Swapping side chains on a minibinder for a Bacillota CBS domain-containing protein

The target was a CBS domain-containing protein from Bacillota.

Target sequence: MNIAFFLLPKKDVIHLNINSTMRQALERMKYHRYTSVPIIDDDGKYVGVLTEGDLLWKMKNSPELTFMNTQKIPLKDIERHSFNIPVNVDAQMEDLFSYATEQNFVSVVDDNGIFIGIVRRSEIIKYCLNLLNSSHYFPTPKMKDRNSERSLSLT

Starting binder: MDALEAMFRLVFLQARSPREARQYYRQSIAFLRRLYRDQGILSPREYRAYARAVRRMLREYLRR

All structures and outcomes here were predicted by computer, and none was measured.

With M7I present, the binder's hold on the target was predicted to loosen. M7, in the binder's first helix, had rested against target F97, C128, L131 and F138. Isoleucine traded L131 for L132, and binder A6 lost touch with target S98. A flexible, unbranched chain probably fitted this hydrophobic patch better.

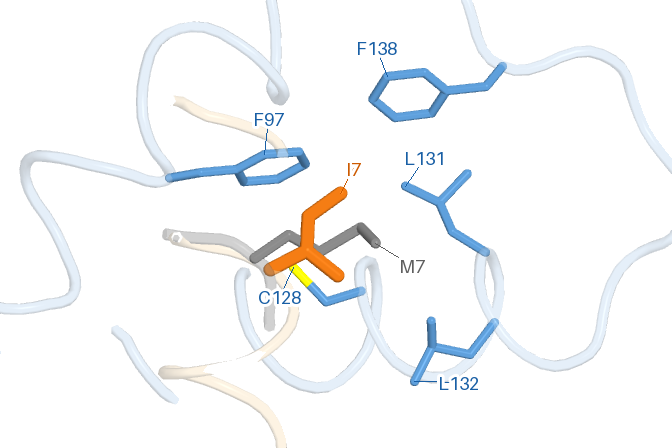
M7I beside target F97, C128, L131, L132 and F138, with the old side chain gray, the new one orange and target residues blue. Dashes in these pictures mark polar contacts in a single prediction; the text follows the consensus of the predictions, so the two can differ.

E5S/V11L/Q27H was expected to weaken binding greatly. Binder position 5 made no lasting contact either way, L11 still met target L129 and L132, and H27 only grazed L132, which Q27 had leaned on. The binder shifted, losing the M1 backbone hydrogen bond to target S98 and the L10 contact with target F97. No single swap could be blamed.

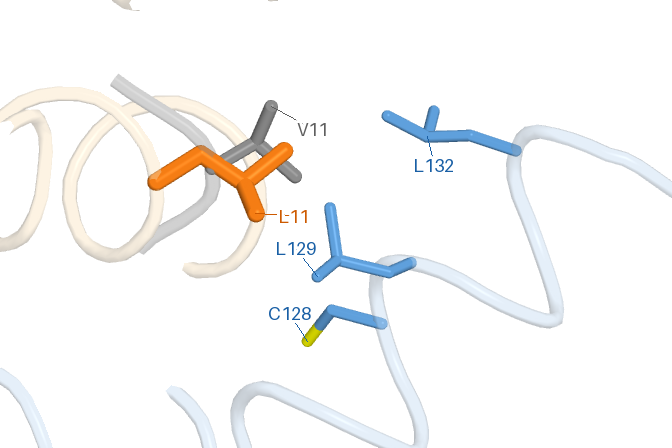
V11L with target C128, L129 and L132.

The E5P/Q14K/L35T mutant's predicted affinity sank far below that of the current lead, still the starting design. No reliable bound arrangement emerged. Binder Q14 had touched target I125, and L35 target F138. Proline can disrupt a helix and threonine offers less hydrophobic surface than leucine, but these possibilities were not separated.

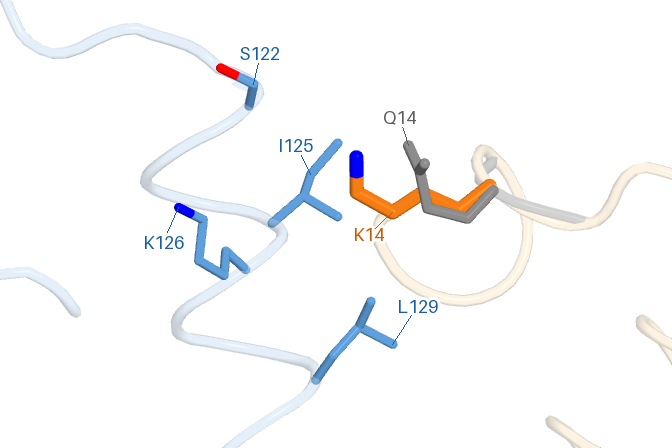
Q14K laid onto the earlier pose, near target S122, I125, K126 and L129.

L4Y appeared inconsequential for predicted binding and was not kept. Tyrosine preserved the first helix's contact with target F138, hydrogen-bonded to its backbone and reached target T140. However, the binder moved, and its F31 and L35 left F138, so gains and losses may have cancelled.

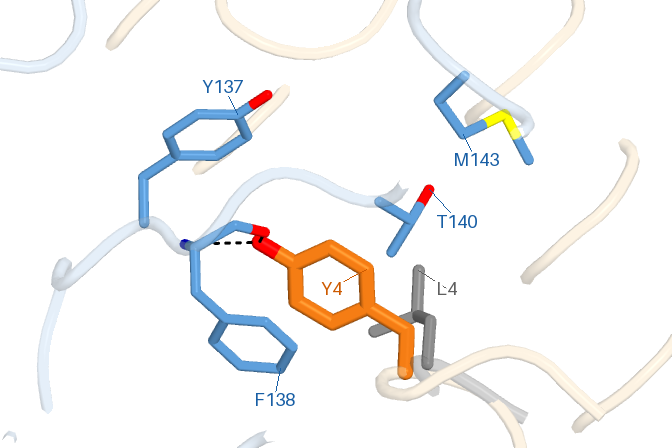
L4Y with target Y137, F138, T140 and M143.

The I41T mutant, too, was modelled as binding about the same, and the current lead stayed. This binder loop residue had only brushed target F138, T140 and K144, and threonine made no lasting contact. Although the pose changed and binder L35 left F138, position 41 seemed to contribute little here.

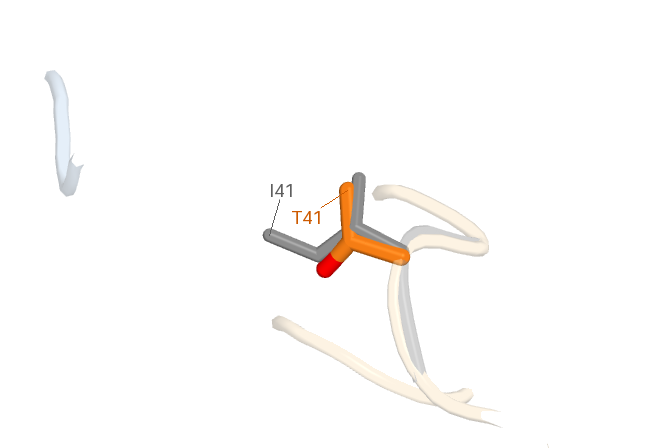
I41T, with the old binder laid onto the new pose and no target residue close enough to draw.

As far as predicted binding went, M7W/L10M/Y50I was very detrimental, leaving no dependable pose. Binder Y50 had lain outside the interface, but L10 had nestled among target F97, A100, T101 and I125, beside M7's patch. Tryptophan may have crowded that surface, though any of the swaps could have contributed.

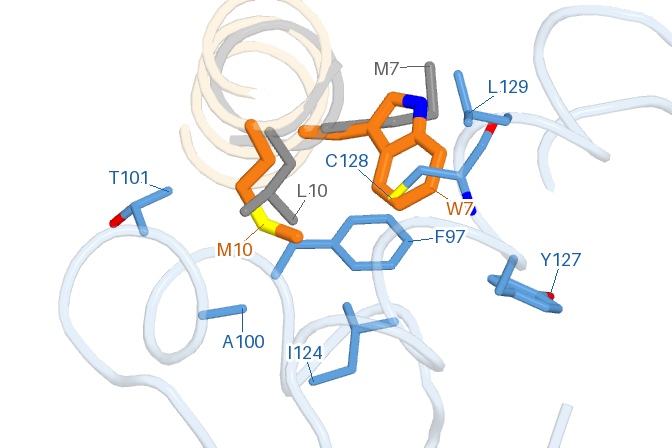
M7W and L10M laid onto the earlier pose, with target F97, A100, T101, I124, Y127, C128 and L129.

Given D2G/A6E/R56W, the modelled hold loosened sharply. Binder position 2 remained peripheral and position 56 stayed off the target. E6 brought a charge against target F97 and S98, where a small alanine had sat, possibly a poor match. The binder shifted, its M1 lost the bond to target S98, and its L4 and F31 left target F138.

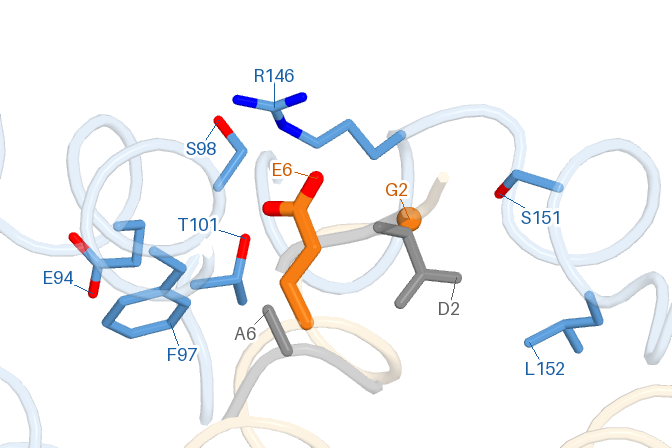
A6E and D2G with target E94, F97, S98, T101, R146, S151 and L152.

A3E/L4Y/L13M was expected to improve binding, and it became the current lead. Binder position 3 moved from target E94 to F138, despite bringing its new negative charge near target D95. Y4 bonded to the F138 backbone and lay against target T140 and M143, while M13 reached target R121, where leucine had made no lasting contact. In the shifted pose, binder I41 met target Y137 and M143, and binder E46 formed a salt bridge with target R146, although F31 and L35 left F138. L4Y alone had been neutral, so the gain apparently needed at least one of the other swaps.

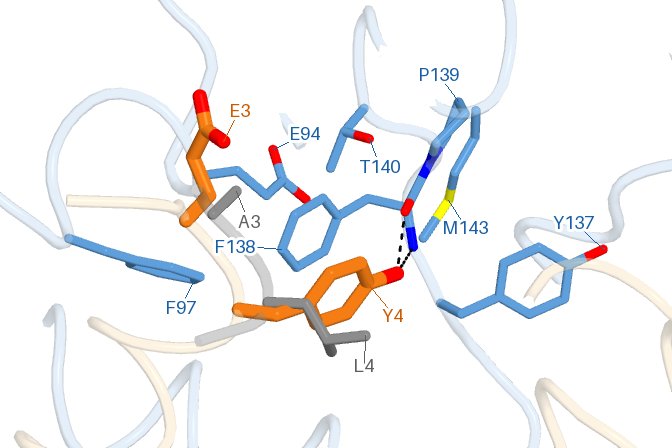
A3E and L4Y with target E94, F97, Y137, F138, P139, T140 and M143.

The A6R mutant's computed affinity fell far below the current lead's. Arginine still touched target F97 and S98, but along the helix, binder M1, L10 and M13 lost their respective contacts with target S98, I125 and R121. With glutamate also present in a poorly faring mutant, the likely lesson was that this spot suited a small, uncharged residue.

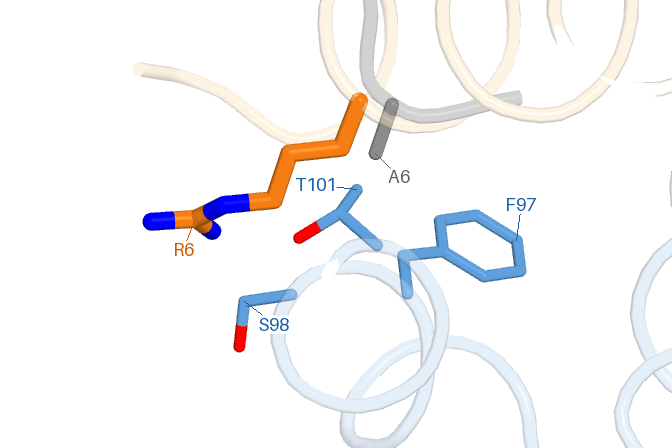
A6R with target F97, S98 and T101.

F8L appeared highly detrimental to predicted binding. The binder's phenylalanine had pressed against target L132, which leucine scarcely reached. The pose changed, and binder Y4 lost both its bond to target F138 and its contact with T140. The larger ring may have helped seat the whole helix.

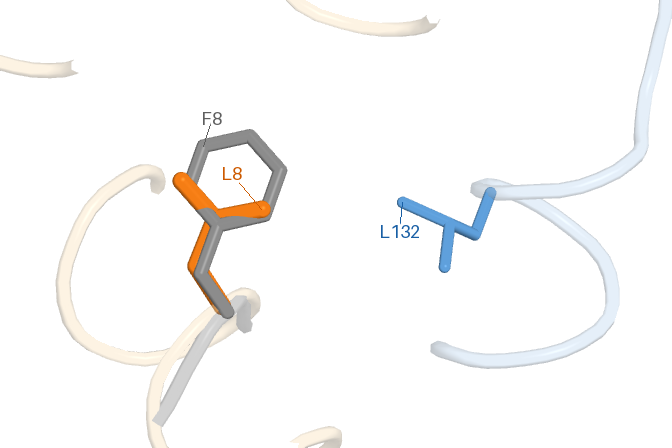
F8L with target L132.

The R9K/R34Y/S43T mutant was predicted to bind worse. Binder K9 sat more closely against target T101, while T43 lost serine's faint contact with target R146. In the second helix, R34 had hydrogen-bonded to the backbone of target L132 and S134, whereas tyrosine rested on target S135 and F138. The binder shifted and Y4 lost its bond to F138. New bonds from binder E3 to target S98 apparently did not compensate.

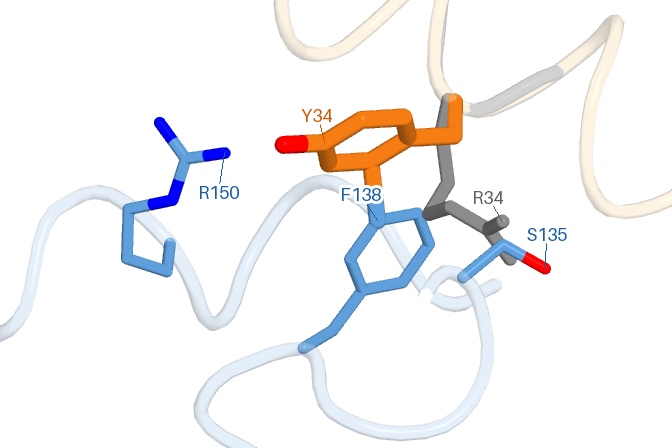
R34Y with target S135, F138 and R150, the old binder laid onto the new pose.

For modelled binding, M7R was severely detrimental, and no trustworthy complex formed. The binder's methionine had lain against target F97, C128 and L131. Placing a charge among these nonpolar side chains was probably costly.

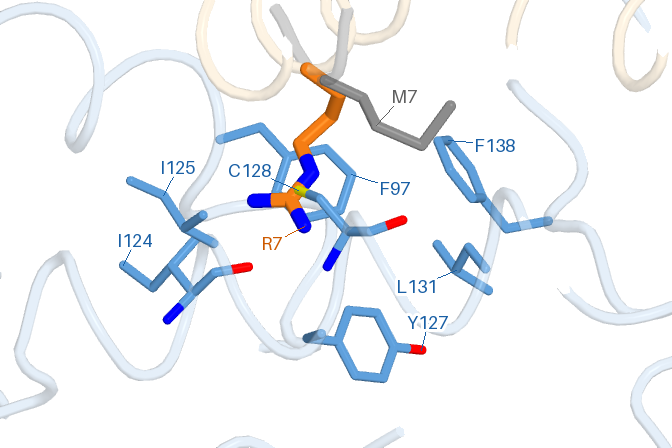
M7R laid onto the earlier pose, with target F97, I124, I125, Y127, C128, L131 and F138.

With Q14D present, the predicted hold tightened, and this mutant became the current lead. The shorter, acidic side chain touched target I125, just as glutamine had. Elsewhere, binder Q27 gained a hydrogen bond to target N133. The swap alone earned the improvement, but its own contacts did not explain why.

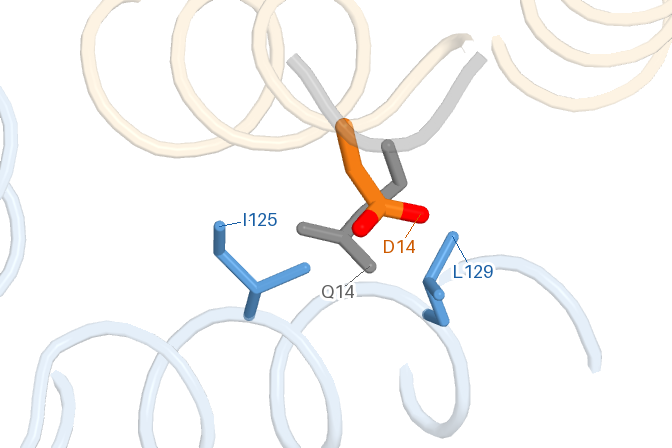
Q14D with target I125 and L129.

R45M was expected to leave binding as it was, and was not carried forward. Neither side chain, in the binder's third helix, engaged the target consistently, which probably explained the indifference.

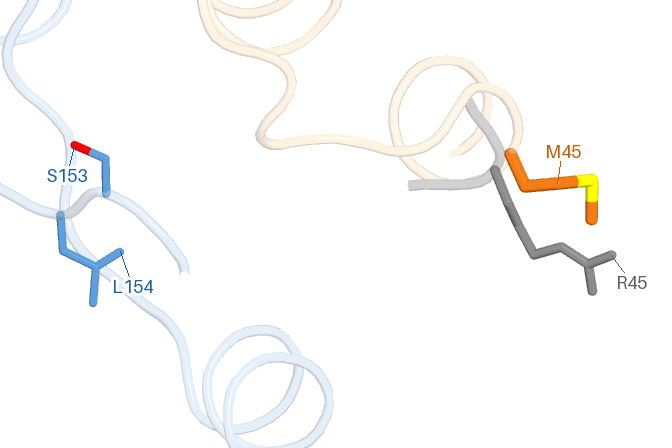
R45M with target S153 and L154.

The Y4H mutant's predicted affinity dropped far below the current lead's, with no credible bound pose. Binder Y4 had bonded to the backbone of target F138 while covering F138, T140 and M143. Histidine, shorter and more polar, presumably could do neither job as well. Since leucine had served in the starting design, hydrophobic surface may have mattered alongside the bond.

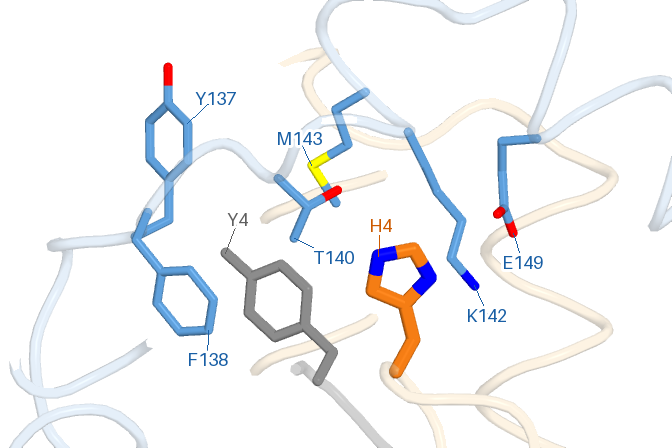
Y4H laid onto the earlier pose, with target Y137, F138, T140, K142, M143 and E149.

M7H/F31A/Q39R appeared very detrimental in the prediction, which could not place the binder with any certainty. The swaps put a polar ring at binder position 7, removed the F31 ring from target L132, and replaced a glutamine bonded to the backbone of target S135. Each was a plausible cause.

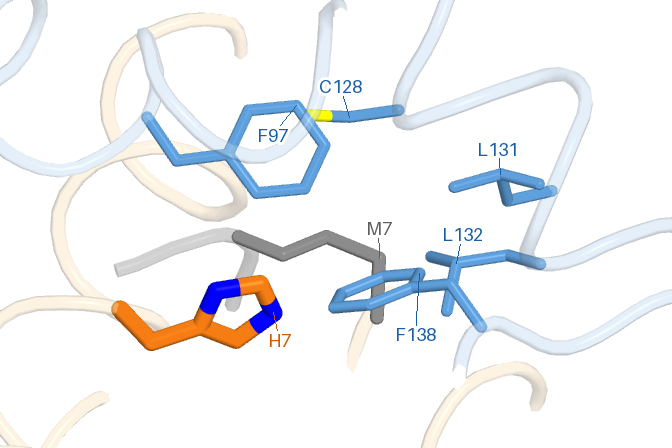
M7H laid onto the earlier pose, with target F97, C128, L131, L132 and F138.

The Y4M/V11I/Y24M mutant was also computed to bind far worse, again without a convincing pose. Methionine could not supply the side-chain bond from binder Y4 to target F138. Isoleucine added bulk where binder V11 met target C128, L129 and L132, and binder position 24 lost the ring that had touched L129. Their individual effects remained unresolved.

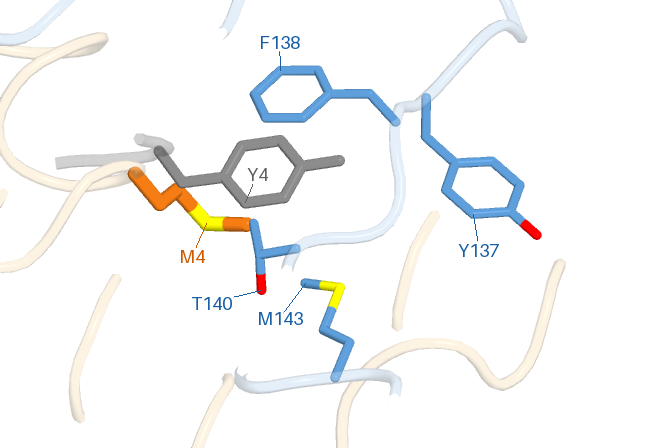
Y4M laid onto the earlier pose, with target Y137, F138, T140 and M143.

As for predicted binding, M13Q was detrimental. Where methionine had lain against target R121, glutamine hydrogen-bonded to R121 and to the backbone of target T101. Yet binder M1, Y4 and V11 lost their respective contacts with target S98, T140 and C128. The new bonds seemingly failed to repay a less favorable fit along the helix.

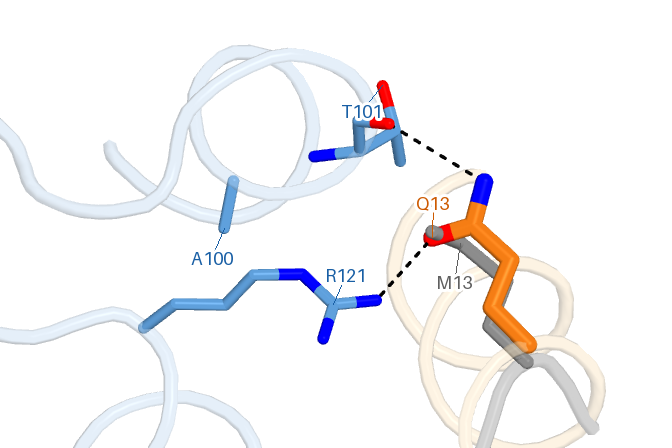
M13Q with target A100, T101 and R121.

With S28Y present, the modelled hold loosened greatly. Serine, in the binder's second helix, had only skimmed target L132, while tyrosine made firm contact. But the binder moved, its E3 left target F138, and its Y4 lost the F138 bond and the T140 contact. The added bulk probably pushed it out of position.

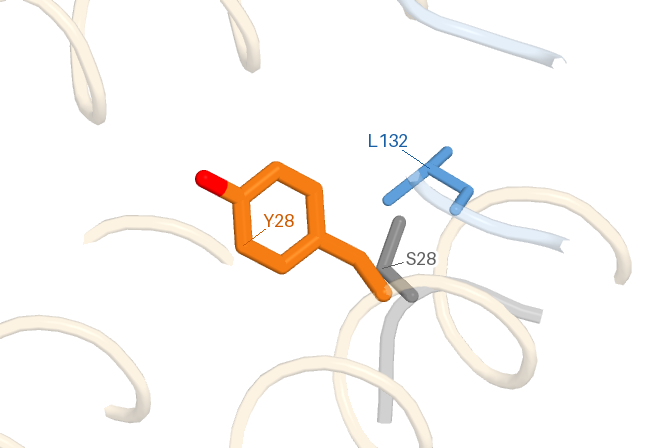
S28Y with target L132.

The best design overall carried A3E/L4Y/L13M/Q14D. It had a confidently modelled interface and was predicted to bind far better than the starting binder.

Final binder: MDEYEAMFRLVFMDARSPREARQYYRQSIAFLRRLYRDQGILSPREYRAYARAVRRMLREYLRR

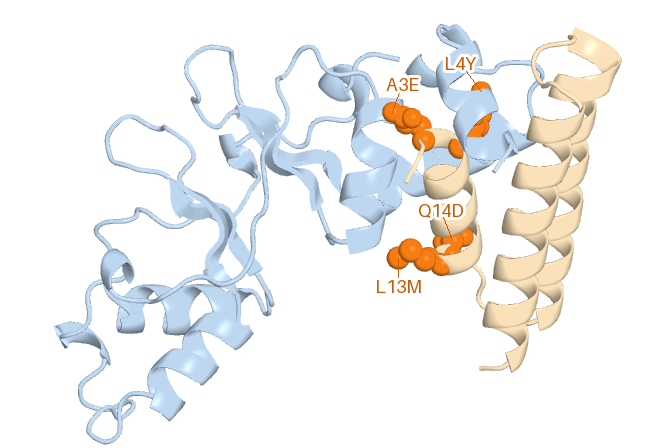
The final complex, with the target pale blue, the binder pale orange and side chains that differ from the start as orange spheres.

The predictions favored a binder whose first helix laid a closely fitting nonpolar face against target F97, I125, C128, L129, L131 and L132. On the binder, that meant a small A6, a flexible M7 and an aromatic F8, alongside L10 and V11, which were never changed alone. They also favored tyrosine at binder position 4, reaching target F138, T140 and M143, methionine over glutamine at 13, and aspartate at 14. The second helix added Y24 and F31 against target L129 and L132, plus R34 bonding to the target backbone, though these were only tested in combinations.

The predictions argued against a large, charged residue at binder position 6, branching or charge at 7, leucine at 8, histidine at 4 and bulk at 28. A new contact was no guarantee of stronger predicted binding, especially when it came with losses elsewhere along the first helix.